# An antibody against a DUF2442 domain from Thiodictyon

Acidic side chains sit beside hydrophobic and aromatic ones at this site, so a binder must cover the surface without stranding charges that water would otherwise satisfy. The target is a DUF2442 domain-containing protein from Thiodictyon, and the binder is an antibody Fv. None of these antibodies has been made or assayed; structures and binding effects alike are computed.

Target: MTGSVKGKAVHFDDRFLHVELEDGRIISTPMLWYTDLQSATMRELKNCVFICHGTGIEWPDLDYHLSIESMLAFHSERQAA

Starting design: VH: QVQLQQSGPELVRPGASVKMSCKASGYDFTVPNMHWVKQRPGQALEWIGMIKPRTGTATLNQKFRGKATLNVDKSSNTAYMQLSSLTSEDSAVYYCARFRKSQGYWGQGTTLTVSS VL: DIQMTQSPASLSASVGETVTITCRASENHFSIYTWYQQKQGKSPQLLVYNERNSQEGVPSRFSGSGSGTQFSLKINSLQPEDFGGYFCQHKAQDWRTFGGGTKLEVK

In silico complex, binder last:
């Protein structure tokens, strides 16, 4: 029984981080929220892997990780104001 | 092939300052963050803080604000930690460490003895 | 500020026994947990990262498990070389927090 949000693919550009979910949805959050990612090279950004059974993303070269669920909560809280 | 070589043991008097080093090799020094960890004899590891080598920006555990100062020299691939106003509570082994998904790389440790 | 409670602090066991060491975080956060072994006078060595992914070269008798605020390291069929110190580490973005440690001694 899973209520977890699982990622399938990670994409990014200079404006957004995009995470494609296994259920077909795409979560997009501004790249400017992630200062550790913005200072990285494209090679470092592309070197990312899913962790925690697909519910998190890790960038090993950056010693940085992100909960996919936090993208929803963070985005929702900022917009709900 | 990743190696973190720390400076040798230090014996200092109370009230003094000490600066220790951690030289990195075998990887791009500017990419992973460098962490510092304290371990007193028979005690747990204690996270001091980390520094981002690319920007020189440091984040410190509140317990070490005013005690520890972190710096890097990108030209020599070396991280530095300075400890000030030393007391006997600062006597410990200090590690530099670089964390990565499948591997944790630690220096060999620098022993600091603060003795009157 | 997340606090880590590791138990037991000390454990005596015989070769061939199975032991479990537990860490609990003070808050229910998205959690990246790591286990280290530390022999006296040596730097820590990684055993398990992300609560269940063993480091390459680590014997299969070491396994991690858990979720939420609680996670465990299990060592099946202890060998003589397994005695020593064990620490959990919680990783949250820039921060690291260590458990208090477990000293595993031969009975």
């Amino acid at each position: 029984m899973t209520g977890s949000v699982k990622g399938k693919a990670v994409h990014f550009d200079d404006r957004f981080l995009h995470v494609e979910l296994e259920d077909g949805r795409i979560i997009s959050t501004p790249m400017l929220w992630y200062t550790d990612l913005q200072s990285a090279t494209m090679r470092e950004l592309k070197n990312c892997v899913f962790i925690c059974h697909g519910t998190g993303i890790e960038w090993p070269d950056l010693d940085y990780h992100l909960s996919i669920e936090s993208m929803l909560a963070f985005h929702s809280e900022r917009q709900a104001a | 092939q990743v190696q973190l070589q720390q400076s040798g043991p230090e014996l200092v008097r109370p009230g003094a300052s000490v600066k220790m080093s951690c030289k990195a090799s075998g990887y791009d020094f500017t990419v992973p963050n460098m962490h510092w960890v304290k371990q007193r004899p028979g005690q747990a590891l204690e996270w001091i803080g980390m520094i981002k080598p690319r920007t020189g920006t440091a984040t410190l555990n509140q317990k070490f604000r005013g005690k520890a100062t972190l710096n890097v020299d990108k030209s020599s691939n070396t991280a530095y930690m300075q400890l000030s106003s030393l007391t006997s509570e600062d006597s410990a082994v200090y590690y530099c460490a670089r964390f990565r998904k499948s591997q944790g790389y630690w220096g060999q440790g620098t022993t600091l003895t603060v003795s009157s | 500020d997340i606090q880590m409670t590791q138990s037991p602090a000390s454990l005596s066991a015989s070769v061939g026994e199975t032991v479990t060491i537990t860490c609990r975080a003070s808050e229910n956060h998205f959690s990246i947990y790591t286990w280290y072994q530390q022999k006296q006078g040596k730097s820590p060595q990684l055993l398990v990262y992300n609560e269940r992914n063993s480091q390459e070269g680590v014997p299969s008798r070491f396994s991690g498990s858990g979720s939420g605020t609680q996670f465990s390291l299990k060592i099946n069929s202890l060998q003589p070389e397994d005695f020593g110190g064990y620490f959990c580490q919680h990783k949250a973005q820039d921060w690291r927090t260590f458990g208090g440690g477990t000293k595993l001694e031969v009975k």

Binder residues are marked HC (heavy chain) or LC (light chain) and numbered sequentially along each chain; unmarked residues are the target's. Each candidate is built on and compared with the working design, the best so far.

## The Asp63–Tyr64 strand and its neighbours

HC Phe99 only grazes Asp63. Would swapping in HC p.Phe99Lys be an upgrade for binding?

Yes, a predicted upgrade, and it enters the working design. The lysine also only grazes Asp63, but LC Phe30 gains Thr55 and LC Gln93 hydrogen-bonds to Tyr64. A polar residue may suit these acidic surroundings better.

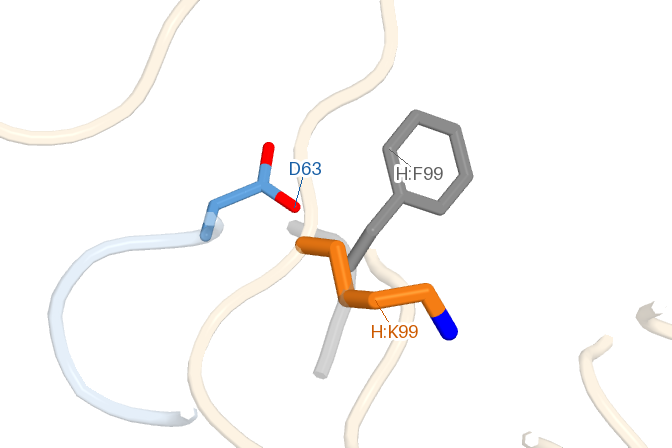
HC p.Phe99Lys near Asp63, with the old side chain gray, the new one orange and target residues blue. In every panel, a dashed line is a polar contact in that particular model; some don't hold up in repeat predictions, and the text doesn't count them.

LC Gln93 hydrogen-bonds to and packs against Tyr64. How would you characterise the outcome of LC p.Gln93Leu?

Predicted binding is impaired. No reliable pose emerges, so any reason is tentative, but leucine cannot supply that hydrogen bond.

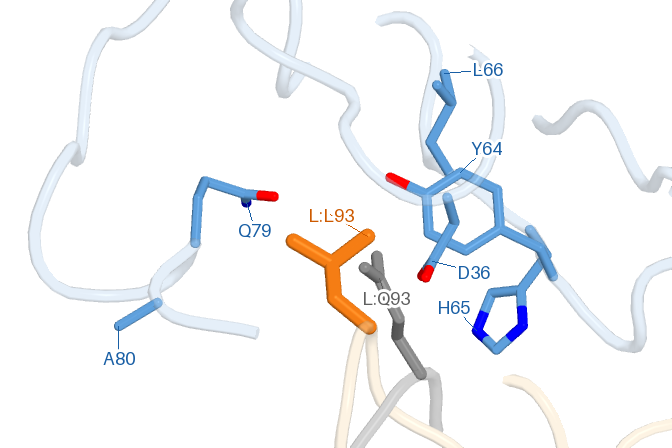
LC p.Gln93Leu near Tyr64, His65 and Leu66.

LC Asn50 brushes Ile51. Does the LC p.Asn50Ile candidate lose affinity?

No, predicted affinity is preserved. Isoleucine packs against Ile51, apparently to little benefit, and the asparagine stays.

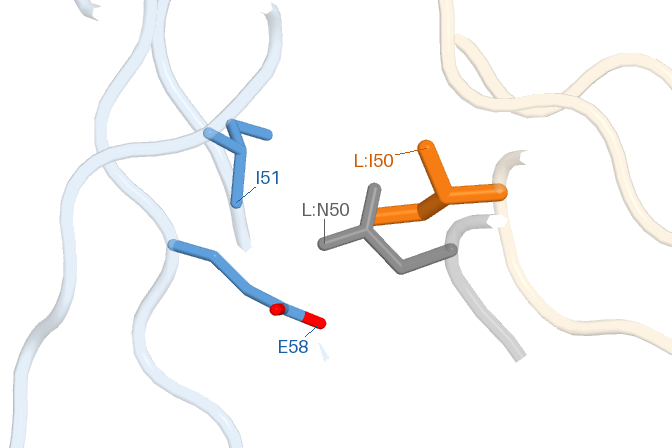
LC p.Asn50Ile with Ile51 and Glu58.

LC Lys91 forms a salt bridge with Asp63 and rests on His65. Would LC p.Lys91Arg be an upgrade?

No, the prediction is more of a wash, and lysine stays. Arginine keeps the bridge but loses the His65 packing, while HC Asn33 gains a hydrogen bond to Asp63. Either cation seems to serve.

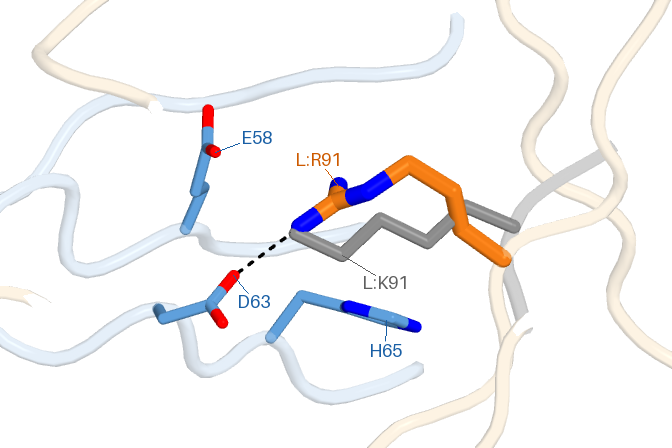
LC p.Lys91Arg with Glu58, Asp63 and His65.

HC Asn33 has only marginal contact with Asp63, and LC Arg52 has no steady partner. How does binding respond to HC p.Asn33Lys + LC p.Arg52Asp?

It is predicted to improve, and both mutations are kept. HC Lys33 forms a salt bridge with Asp36, packs against Asp63 and hydrogen-bonds to its backbone. LC Asp52 remains unpartnered, and HC Lys101 loses a backbone bond to Pro60. A cation between two aspartates is a plausible cause, though neither mutation is isolated.

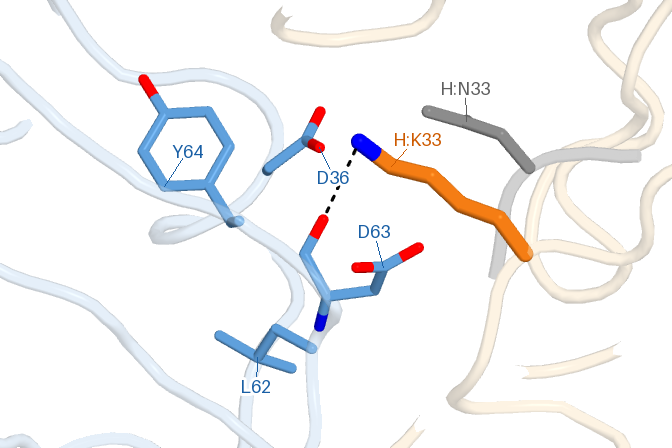
HC p.Asn33Lys with Asp36, Leu62 and Asp63.

## The patch around Cys52 and His65

LC Phe30 lies across Ile51, Cys52, Gly56, His65, Leu66 and Ser67. Does LC p.Phe30Leu cost affinity?

No, modelled affinity holds, and phenylalanine stays. Leucine gives up Ile51 and Leu66 but covers the rest, suggesting that an aromatic ring is optional.

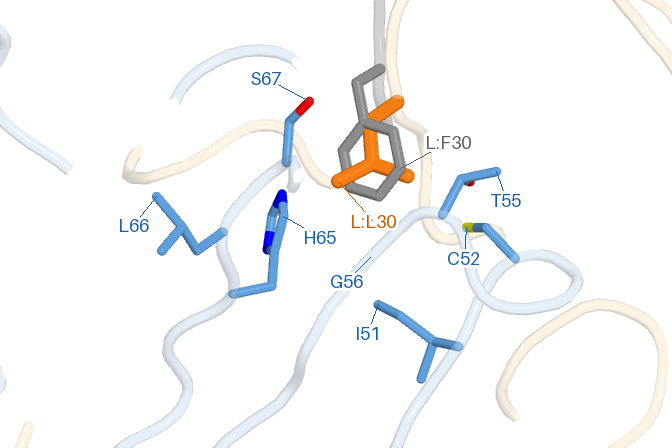
LC p.Phe30Leu with Cys52, Gly56, His65 and Ser67.

Suppose LC p.Phe30Gly + LC p.Lys91Val replaces both that ring and the lysine paired with Asp63. Is that an upgrade?

No, a predicted downgrade. The pose shifts, glycine makes no steady contact, and valine touches His65 without a salt bridge. Either loss could be responsible.

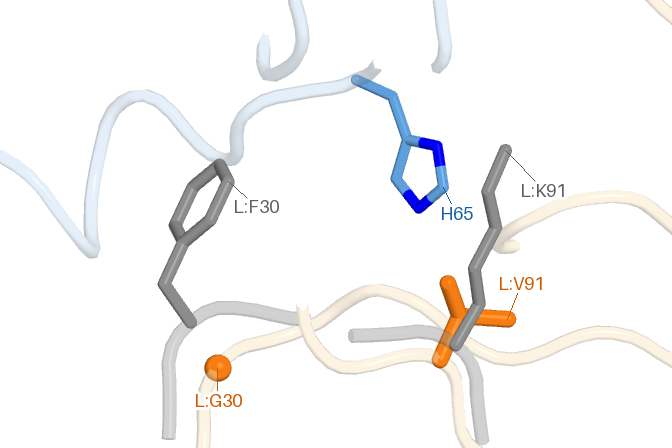
LC p.Phe30Gly + LC p.Lys91Val near His65, with the old binder laid onto the new pose.

HC p.Lys99Asn + LC p.Phe30Val changes the same ring and the lysine that grazes Asp63. What is the outcome?

Predicted binding is about unchanged, so neither is adopted. HC Asn99 still grazes Asp63, and in a shifted pose LC Val30 makes only a backbone hydrogen bond to Ser67. LC Tyr49 loses Glu58 and LC Lys91 its salt bridge. Perhaps in compensation, LC Ile32 reaches Cys52 and Leu66, and LC Asp52 bonds to His53.

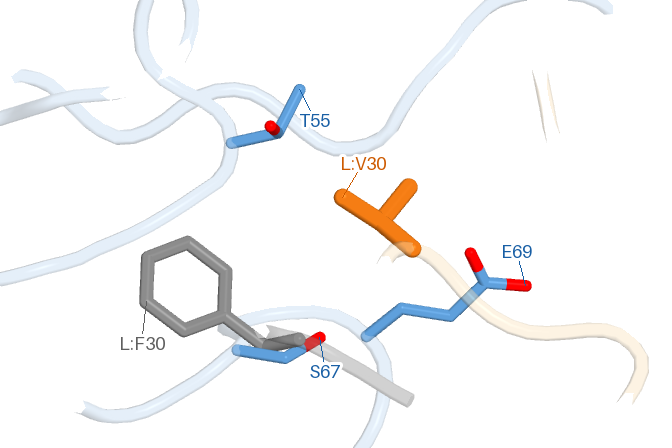
LC p.Phe30Val with Thr55, Ser67 and Glu69, the old binder laid onto the new pose.

## Around Asp36, Glu58 and Tyr64

LC Asp94 sits close to the like-charged Asp36. Does LC p.Asp94Tyr lose affinity?

No, it gains predicted affinity and joins the working design. Tyrosine packs against and hydrogen-bonds to Tyr64, and HC His35 bonds to Asp63. Relieved repulsion and new packing probably both help.

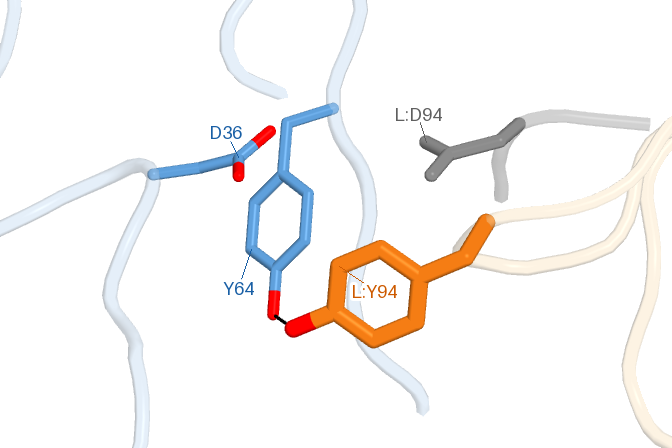
LC p.Asp94Tyr with Asp36 and Tyr64.

LC Tyr49, a framework residue, packs against Glu58 and hydrogen-bonds to it. Would LC p.Tyr49Leu be an upgrade?

No, it is modelled as a downgrade. Leucine scarcely reaches Glu58, and LC Phe30 and LC Tyr94 lose some contacts. New ones, including a salt bridge from HC Lys99 to Glu58, apparently cannot replace tyrosine's reach and hydroxyl.

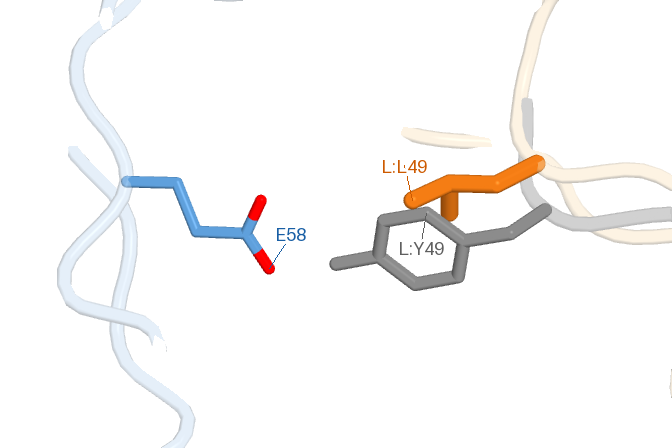
LC p.Tyr49Leu with Glu58.

LC Gln93 still bonds to and rests on Tyr64. How would you characterise LC p.Gln93Glu?

Computed binding is essentially unchanged, and glutamine stays. Glutamate keeps both contacts, probably because it has a similar shape and also accepts hydrogen bonds.

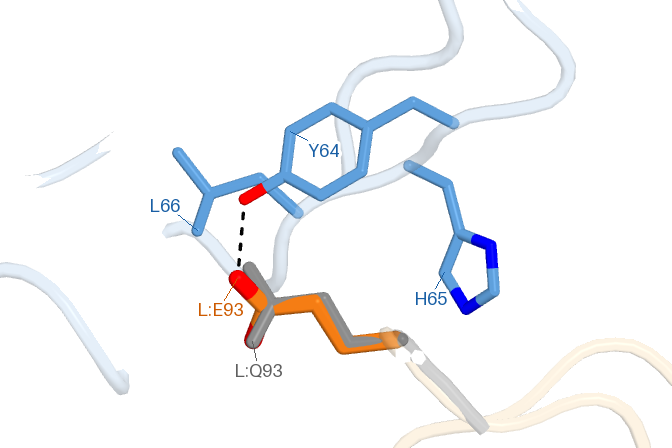
LC p.Gln93Glu with Tyr64, His65 and Leu66.

HC Lys33 links Asp36 and Asp63. Does the HC p.Lys33Arg candidate lose affinity?

Yes, predicted affinity is lost. Arginine makes the same contacts, so they do not explain the result; its bulkier tip may fit less comfortably.

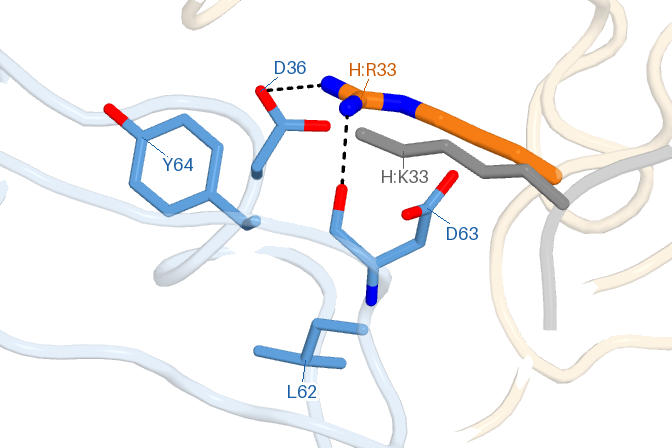
HC p.Lys33Arg with Asp36 and Asp63.

## Across the His65 strand

LC Ile32 packs against Ile51 and His65, while LC Tyr49 holds Glu58. Would LC p.Ile32His + LC p.Tyr49His be an upgrade?

No, a downgrade is predicted. LC His32 keeps its packing and adds a hydrogen bond to His65; LC His49 bonds to Glu58 but no longer packs against it. That loss, or a polar ring beside Ile51, may be the cost.

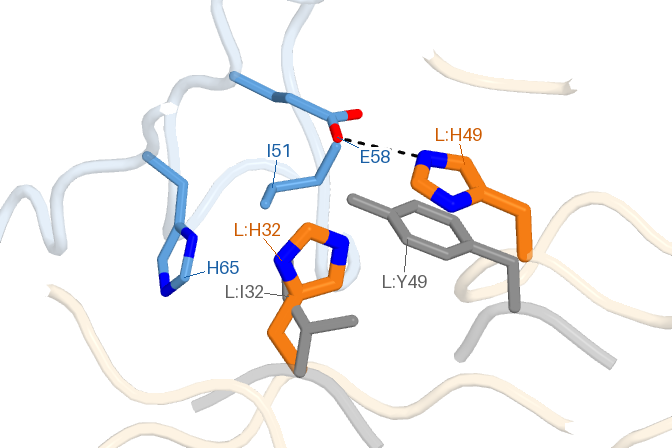
LC p.Ile32His + LC p.Tyr49His with Ile51, Glu58 and His65.

HC Lys33 engages Asp36 and Asp63, and LC Tyr94 engages Tyr64. What comes of HC p.Lys33Met + LC p.Tyr94Trp?

Predicted binding is severely impaired. The pose shifts: methionine packs against Leu62 and Asp63, while tryptophan touches Tyr64 and hydrogen-bonds to Asp36. Asp36 loses its salt bridges to both HC Lys33 and HC Lys52, a likely penalty, though the mutations cannot be separated.

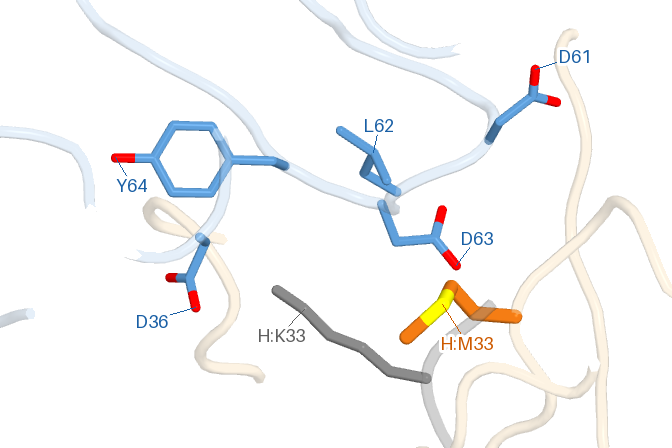
HC p.Lys33Met with Asp36, Leu62 and Asp63.

LC Phe30 covers the Cys52 patch, and LC Gln93 bonds to Tyr64. Does LC p.Phe30Tyr + LC p.Gln93Phe lose affinity?

Yes, the predicted loss is large. LC Tyr30 keeps only Ser67 and adds a hydrogen bond to Glu69. LC Phe93 merely brushes His65 and Ser70, and LC Tyr94 also lets go of Tyr64. Disturbing both areas together probably explains the size.

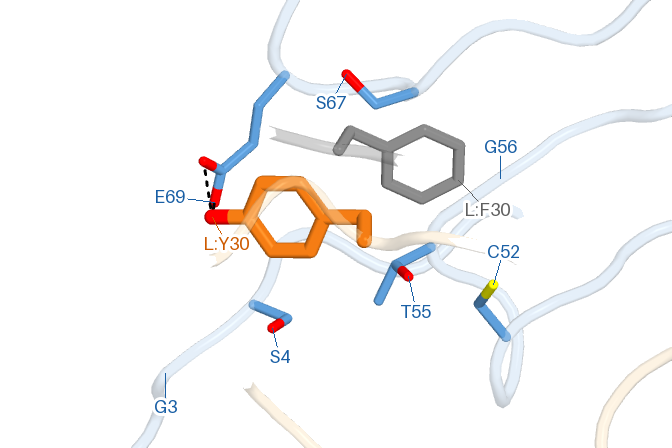
LC p.Phe30Tyr with Cys52, Ser67 and Glu69.

LC Glu51 skims His53, while LC Lys91 holds Asp63 and His65. Would LC p.Glu51Asn + LC p.Lys91Tyr be an upgrade?

No, it is a computed downgrade. LC Asn51 skims Cys52. LC Tyr91 still packs against His65 but trades the salt bridge for a bond to Asp63's backbone, and LC Tyr49 loses Glu58. The missing charge may contribute.

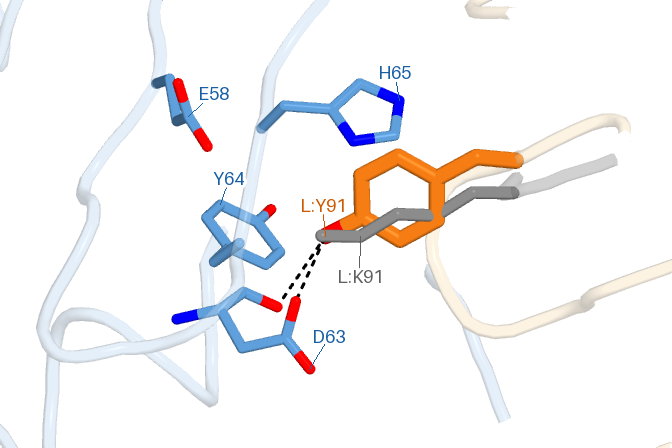
LC p.Lys91Tyr with Glu58, Asp63 and His65.

## The rim at Pro60, Asp61 and Tyr64

HC Val31 rests on Asp61, LC Ser31 brushes Cys52 and His65, and LC Gln93 holds Tyr64. How would you characterise HC p.Val31Ser + LC p.Ser31Ala + LC p.Gln93Glu?

Predicted binding improves, and all three are kept. HC Ser31 hydrogen-bonds to Glu44 and the Asp61 backbone, while LC Ala31 just brushes Cys52. LC Glu93 retains Tyr64 and adds a salt bridge to Arg78. LC Ala92 gains a backbone bond to His65, though LC Tyr94 loses its hydrogen bond. Since the glutamate alone was neutral, the gain probably needs at least one of the other mutations.

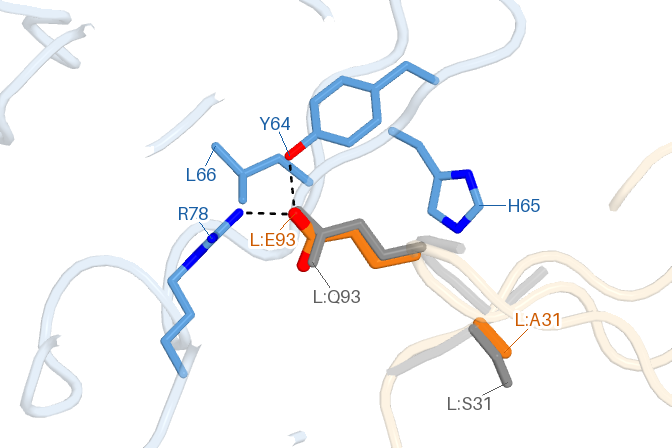
LC p.Gln93Glu + LC p.Ser31Ala with Tyr64, His65 and Arg78.

HC Arg100 grazes Pro60, which HC Lys101 holds by packing and a backbone hydrogen bond. Does HC p.Arg100Ser + HC p.Lys101Pro lose affinity?

No, predicted affinity is preserved, and the working design stands. Serine has no steady partner; proline keeps the packing but not the bond, and HC Asp28 comes near Glu44. Neither positive charge appears essential.

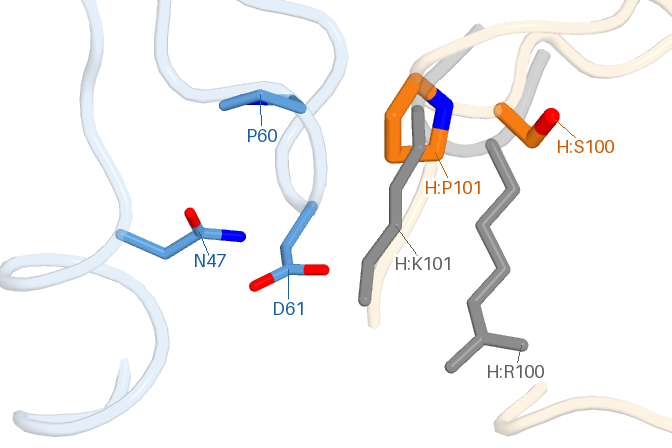
HC p.Arg100Ser + HC p.Lys101Pro with Asn47, Pro60 and Asp61.

## What this target wants

The best design carries HC p.Val31Ser + p.Asn33Lys + p.Phe99Lys and LC p.Ser31Ala + p.Arg52Asp + p.Gln93Glu + p.Asp94Tyr. It is predicted to bind far better than the start, with a confidently modelled interface.

Final design: VH: QVQLQQSGPELVRPGASVKMSCKASGYDFTSPKMHWVKQRPGQALEWIGMIKPRTGTATLNQKFRGKATLNVDKSSNTAYMQLSSLTSEDSAVYYCARKRKSQGYWGQGTTLTVSS VL: DIQMTQSPASLSASVGETVTITCRASENHFAIYTWYQQKQGKSPQLLVYNEDNSQEGVPSRFSGSGSGTQFSLKINSLQPEDFGGYFCQHKAEYWRTFGGGTKLEVK

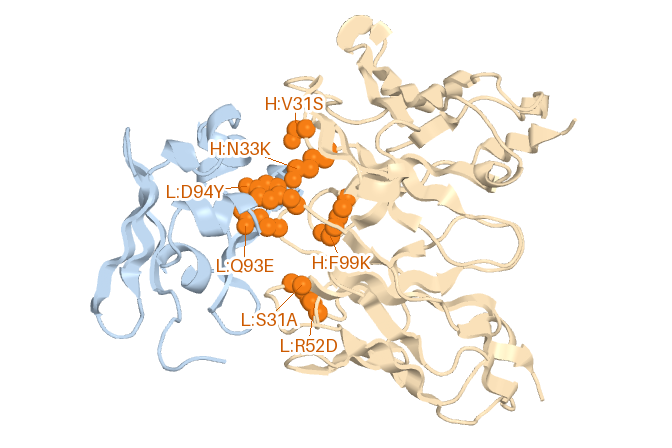
The final complex, target pale blue and binder pale orange, with side chains that differ from the start as orange spheres.

The predictions favor cations facing Asp36 and Asp63: lysine rather than arginine at HC 33, and either at LC 91. HC Lys52, HC Arg54 and LC Arg96 add salt bridges, though they were never varied, and HC Ser31 offers a hydroxyl to Glu44.

Tyr64 is best served by glutamine or glutamate at LC 93 and tyrosine at LC 94, and Glu58 by tyrosine at LC 49. The patch around Ile51, Cys52 and His65 suits phenylalanine or leucine at LC 30, beside LC Ile32.

The predictions disfavor an acid at LC 94, hydrophobic residues at LC 93, shorter side chains at LC 49 and, on the evidence of paired mutations only, uncharged replacements for HC Lys33 or LC Lys91.